The target is an NTP pyrophosphohydrolase MazG-like domain-containing protein.

Target sequence: MNTLDQLVKAVEQWSIDKDLHNGNSDRQALKFYEEAGEVASALSRGQMDALKDGIGDTVVTLIILAQQHDMTLQECLQYAYDEIKGRKGKTINGTFIKEADLKE

Starting nanobody, numbered sequentially rather than by an antibody scheme: QVQLQESGGGLVQAGGSLRLSCAASERISSLGAVGWFRQGPGKEREFAAAIRILEDVTYYADSVKGRFTISRDNDKNTVYLQMNSLKPDDTAVYYCAARRRGRGGQVYYEESYDYWGQGTQVTVSS

Predicted complex (target, then binder):
Amino acid sequence: MNTLDQLVKAVEQWSIDKDLHNGNSDRQALKFYEEAGEVASALSRGQMDALKDGIGDTVVTLIILAQQHDMTLQECLQYAYDEIKGRKGKTINGTFIKEADLKE
Amino acid sequence: QVQLQESGGGLVQAGGSLRLSCAASERISSLGAVGWFRQGPGKEREFAAAIRILEDVTYYADSVKGRFTISRDNDKNTVYLQMNSLKPDDTAVYYCAARRRGRGGQVYYEESYDYWGQGTQVTVSS
Repeated sequence: MNTLDQLVKAVEQWSIDKDLHNGNSDRQALKFYEEAGEVASALSRGQMDALKDGIGDTVVTLIILAQQHDMTLQECLQYAYDEIKGRKGKTINGTFIKEADLKE
Repeated sequence: QVQLQESGGGLVQAGGSLRLSCAASERISSLGAVGWFRQGPGKEREFAAAIRILEDVTYYADSVKGRFTISRDNDKNTVYLQMNSLKPDDTAVYYCAARRRGRGGQVYYEESYDYWGQGTQVTVSS
């Protein structure tokens, strides 16, 4: 099994080889919504292999979208993590609720 | 703001070579792409070549493939266009264009670039 860094780099190279990284980002965003919908479908039907495929495909579409905007998935994820790493709150009914949104 | 300065243009005989330079006011690594566009007499400006900086991938118009090579020198903050086997039809003002990372867009289109140099004249005599 490859490391996450190895897999991201392999997908980036595959995208370059197929000229997908130079593609239309609006169409890539539509592809992202399609893959996210397939994740939801797999969950509603309890299809675990389809869920694995959907999660993977969703990440692939985001890697390509980042490339189309001259970014890497890693830097986008780092940007998001820097914001959440100090975030306070608690999880209620499976949803994280920021401390500022909690009563009292 | 990214400032771009082209140099290296001039007069050359058909079959000859020139190397154009595009010096950037900031690190090449902060750019998403650098492209060269050209405008010949009485023509609209057209795509010639580009490089996507992060992936180090190059693109060429069909009319220049095999004759032009785009490259970069990160230490000098400069992108080059090596032009070999020049033809009279290559006569044009050559413009360097750049965009920052995050901007996006296909490298063939002028609309994908926010920063432009003033241009350098290349004249190829028969």

All structures and effects of sequence changes described here are computed predictions, not measurements.

## Mutant 1: Y59R

Y59R, in CDR2, is predicted to be deleterious relative to the starting nanobody, our initial template. Tyr59 hydrogen-bonds to target His21 and lies against Asn22. With arginine the binder cannot be placed reliably, which suggests that a flexible cation is a poor substitute for the ring.

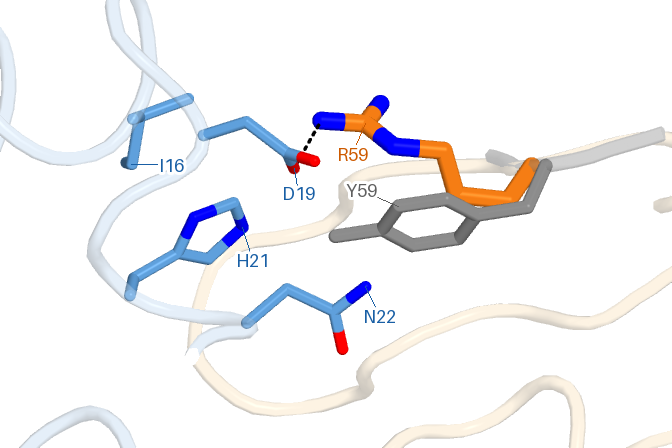
Y59R, with the old side chain in gray, the new one in orange, and target Ile16, Asp19, His21 and Asn22 in blue. Each close-up shows one of several predicted models, with close polar atoms joined by dashes; the text follows the consensus of the predictions, so the two can differ.

## Mutant 2: R99K/G102K

The CDR3 pair R99K/G102K ranks far lower than the template. Arg99 forms a salt bridge with target Asp70, while the Gly102 backbone hydrogen-bonds to target His69. Lysine keeps the charge at 99 but adds bulk at 102. The mutant's binding mode is uncertain, and neither change can be blamed alone.

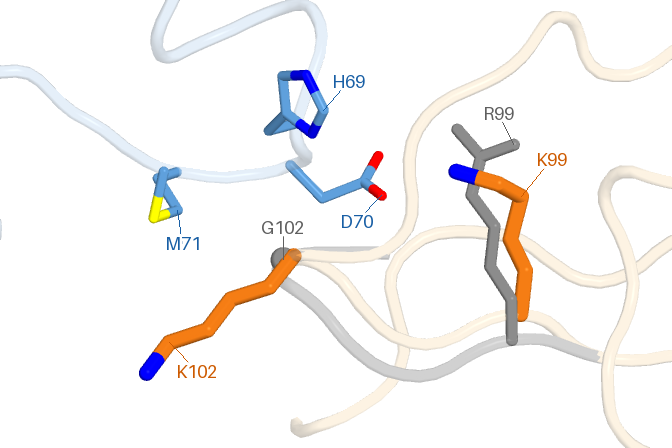
R99K/G102K overlaid on the template's pose, with target His69, Asp70 and Met71.

## Mutant 3: G32Y

The calculation strongly disfavors G32Y, in CDR1. Gly32 only grazes target Asp70, and the tyrosine version yields no trustworthy complex. There may be no room for a ring here.

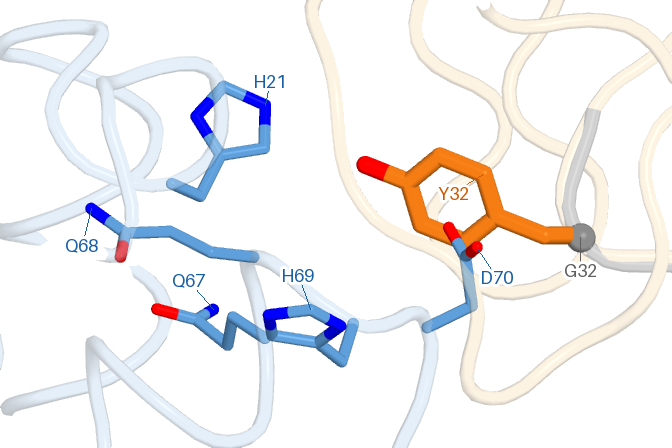
G32Y overlaid on the template's pose, with target His21 and Gln67 through Asp70.

## Mutant 4: R100L

R100L, in CDR3, is predicted to be neutral, so the template stays. Arginine and leucine alike make only marginal contact with target Asp70, so this charge probably contributes little to the interface.

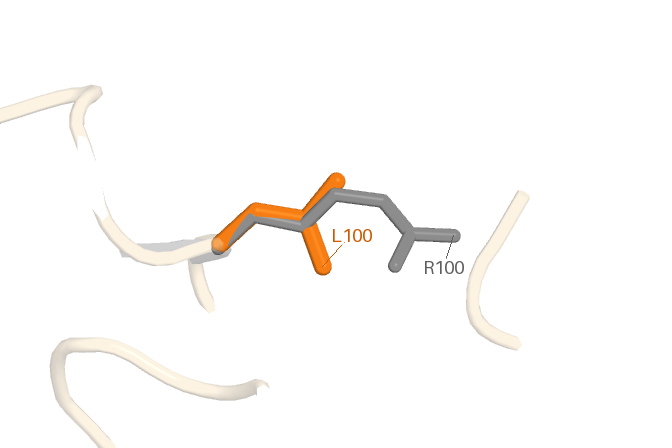
R100L, with no target residue near enough to draw.

## Mutant 5: Y59N/R103Y

Y59N/R103Y is computed to be highly unfavorable. It removes the ring beside target His21 and Asn22, and replaces a CDR3 arginine that merely brushes target His69 and Asp70. Losing Tyr59 is a plausible cause, but with two changes and no dependable geometry, that remains a guess.

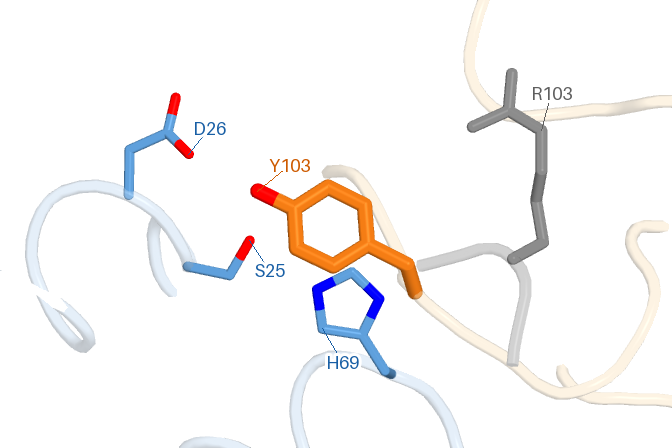
R103Y overlaid on the template's pose, with target Ser25, Asp26 and His69.

## Mutant 6: R52H

R52H, in CDR2, ranks level with the template and is not kept. Arg52 rests on target His21, hydrogen-bonds to the backbones of His21 and Gln67, and forms a salt bridge with Asp70. Histidine trades all that for packing against target Asn22. Perhaps arginine's polar bonds only just repay the cost of stripping away its water.

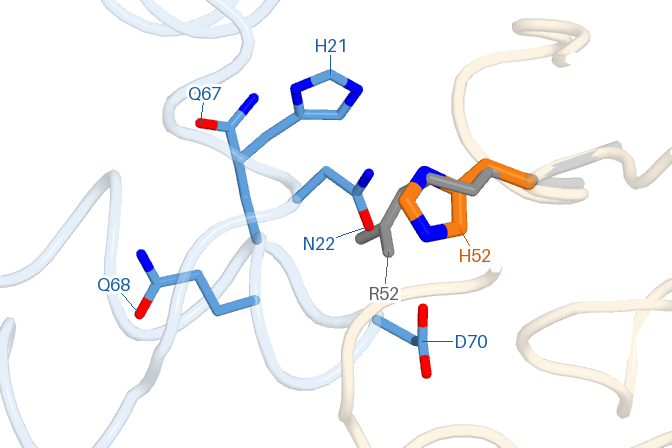
R52H with target His21, Asn22, Gln67, Gln68 and Asp70.

## Mutant 7: E55W

E55W, also in CDR2, is predicted to be beneficial and gives the new template. Glu55 lies against target Ile16 and His21 without a salt bridge. Tryptophan spreads across target Glu12, Ile16, Gln67 and Asp70 and hydrogen-bonds to Glu12, although binder Arg52 lets go of His21. The indole probably helps by covering more surface and removing a negative charge from an acidic neighborhood.

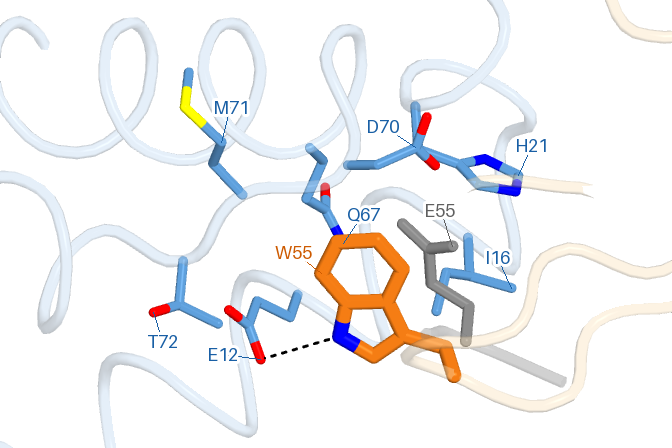
E55W with target Glu12, Ile16, His21, Gln67 and Asp70.

## Mutant 8: R52M/Y59F

R52M/Y59F ranks higher, and both changes join the template. Met52 gives up arginine's bonds to target Gln67 and Asp70 to pack against His21. Phe59 loses the hydrogen bond to His21 but lies against both it and Asn22.

Binder Val57 and Gln106 gain packing with target His21 and Gly23, respectively. Binder Trp55 exchanges its Glu12 hydrogen bond for one to the Gln67 backbone and loses packing with Ile16 and Asp70. A less polar surround may suit His21, though the two changes cannot be separated.

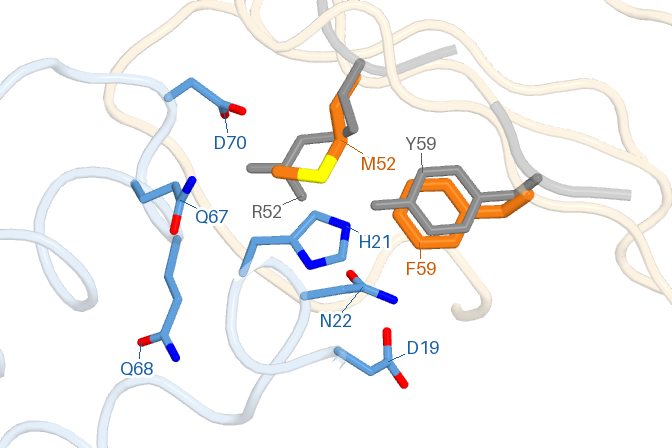
R52M/Y59F with target His21, Asn22, Gln67 and Asp70.

## Mutant 9: G105L

G105L, in CDR3, ranks far worse. Gly105 skims target Asn22 and Gln68, leucine skims only Asn22, and binder Trp55 loses contact with target Met71. These small differences hardly explain the penalty; the loop may need glycine's backbone freedom.

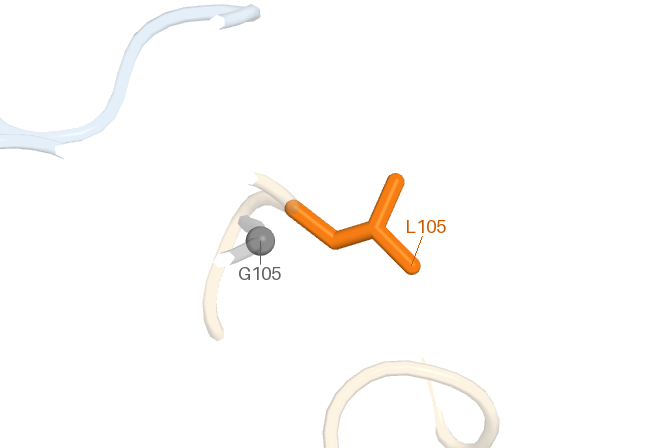
G105L, with no target residue within drawing range.

## Mutant 10: F59L/Q106H

F59L/Q106H is strongly disfavored by the calculation. Leu59 scarcely reaches target Asn22, and both it and binder Val57 lose His21, although Met52 gains packing with Asn22. His106, in CDR3, still contacts and hydrogen-bonds to target Asn22, but lacks glutamine's bond to that residue's backbone and its packing with Gly23. Either set of losses could be responsible.

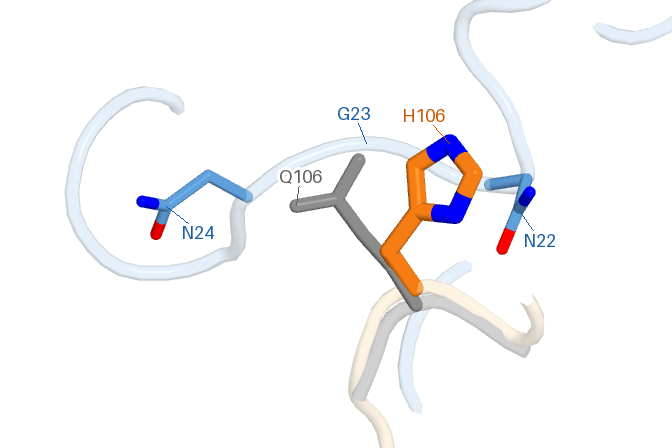
Q106H with target Asn22, Gly23 and Asn24.

## Mutant 11: V57T

V57T, in CDR2, is computed to be favorable and is carried forward. Threonine, nearly valine's shape, keeps the packing against target Ile16 and His21 and adds a hydrogen bond to His21, the likely source of the gain. Nearby, binder Met52 picks up target Asn22, while Trp55 settles against Ile16 and His21 and leaves Met71.

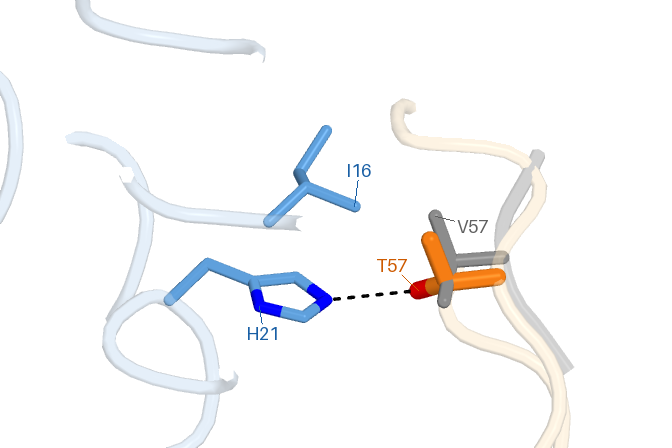
V57T with target Ile16 and His21.

## Mutant 12: G104N/G105Y

The CDR3 pair G104N/G105Y is predicted to be severely deleterious. Both glycines touch the target only lightly in the template. Asn104 gains packing against target His69, while Tyr105 finds no consistent partner. The contacts offer little explanation, so loop strain is a possibility.

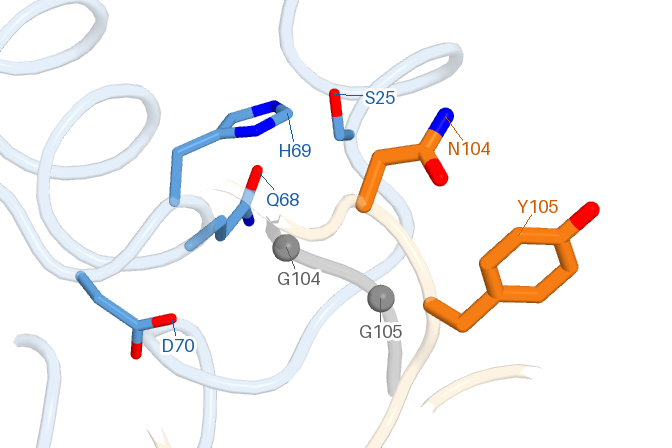
G104N/G105Y with target Ser25, Gln68, His69 and Asp70.

## Mutant 13: F59S/R101Y

F59S/R101Y ranks much lower. Serine gives up the ring's packing against target His21 and Asn22, and binder Tyr108 loses its hydrogen bond to Asn22. In CDR3, Arg101 bonds to the backbone of target Asp70 and pairs with Glu75. Tyrosine lies across Asp70, Met71 and Glu75, but reduces the salt bridge to a hydrogen bond. The added packing apparently cannot offset the combined losses.

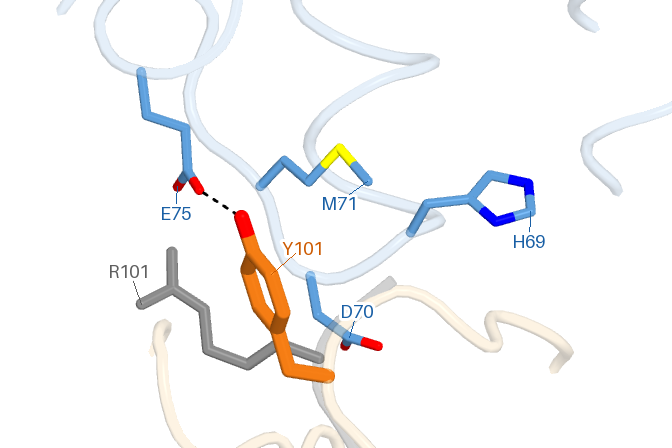
R101Y with target His69, Asp70, Met71 and Glu75.

## Mutant 14: G105L

On the template carrying Thr57, G105L is again computed to be very unfavorable. This time no reliable complex emerges. Since Gly105 hardly meets target Asn22 and Gln68, the repeat supports a role in shaping the loop.

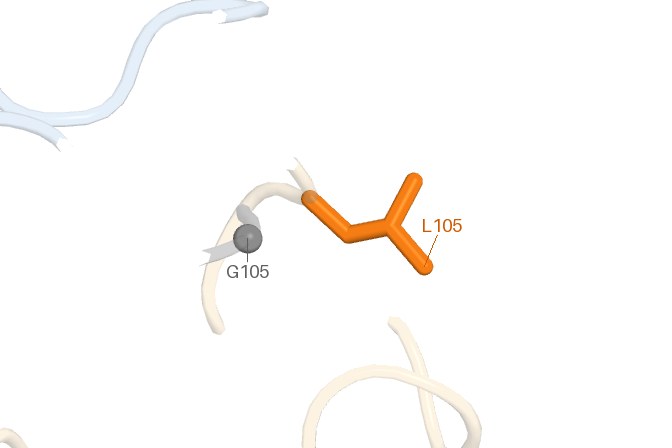
G105L overlaid on the template's pose, with no target residue close enough to show.

## Mutant 15: W55Q/R101Y

The calculation heavily disfavors W55Q/R101Y. Gln55 keeps target Ile16, His21 and the bond to the Gln67 backbone, but loses the indole's packing against Glu12 and Gln67. Binder Thr57 also stops packing against His21. Tyr101 holds on to target Asp70, yet again replaces the Glu75 salt bridge with a hydrogen bond. That makes the lost charge a suspect, although R101Y is not tested alone.

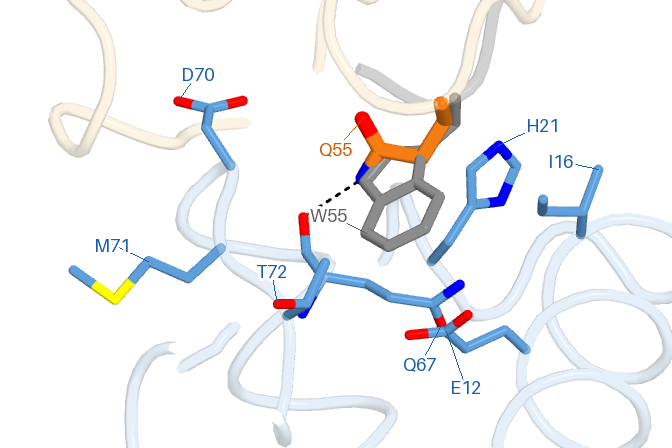
W55Q with target Glu12, Ile16, His21 and Gln67.

## Mutant 16: G102A

G102A, in CDR3, ranks far worse than the template. The Gly102 backbone hydrogen-bonds to target His69, including to its main chain, whereas alanine loses these bonds and only grazes Asp70. Even a methyl group seems to prevent the close approach or backbone conformation they require.

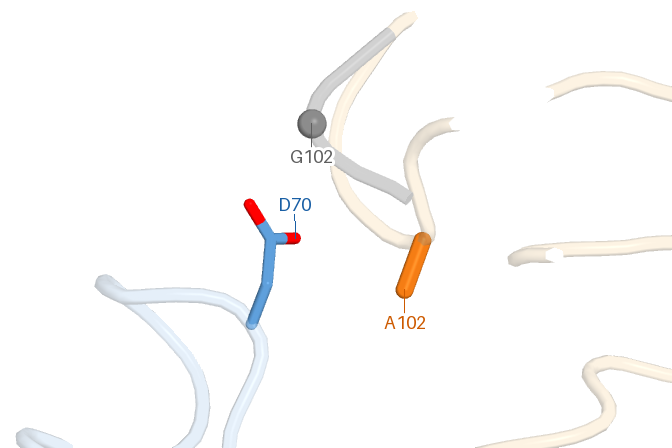
G102A, with the template overlaid on the mutant's pose beside target Asp70.

## What the predictions favor

The best design carries R52M/E55W/V57T/Y59F, ranks far higher than the starting nanobody and has a confidently predicted interface.

Final sequence: QVQLQESGGGLVQAGGSLRLSCAASERISSLGAVGWFRQGPGKEREFAAAIMILWDTTFYADSVKGRFTISRDNDKNTVYLQMNSLKPDDTAVYYCAARRRGRGGQVYYEESYDYWGQGTQVTVSS

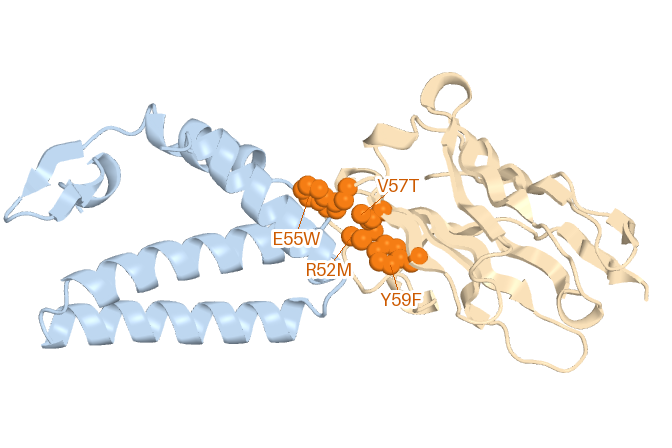
The final complex, with the target pale blue, the binder pale orange and the changed side chains as orange spheres.

In CDR2, the predictions favor uncharged side chains fitted around target Ile16, His21 and Asn22: a broad aromatic at 55, a small hydrogen-bonding residue at 57, and methionine at 52 together with phenylalanine at 59. Every mutant lacking a ring at 59 ranks lower, though only the arginine change is tested alone.

In CDR3, they favor keeping Arg99 and Arg101 opposite target Asp70 and Glu75, Gly102 against His69, and the hydrogen bonds from Gln106, the Val107 backbone and Tyr108 to target Asn22. The charges at binder positions 52 and 100 appear dispensable. Above all, the predictions argue against adding bulk at binder Gly32, Gly102 and Gly105, even where the glycine scarcely meets the target.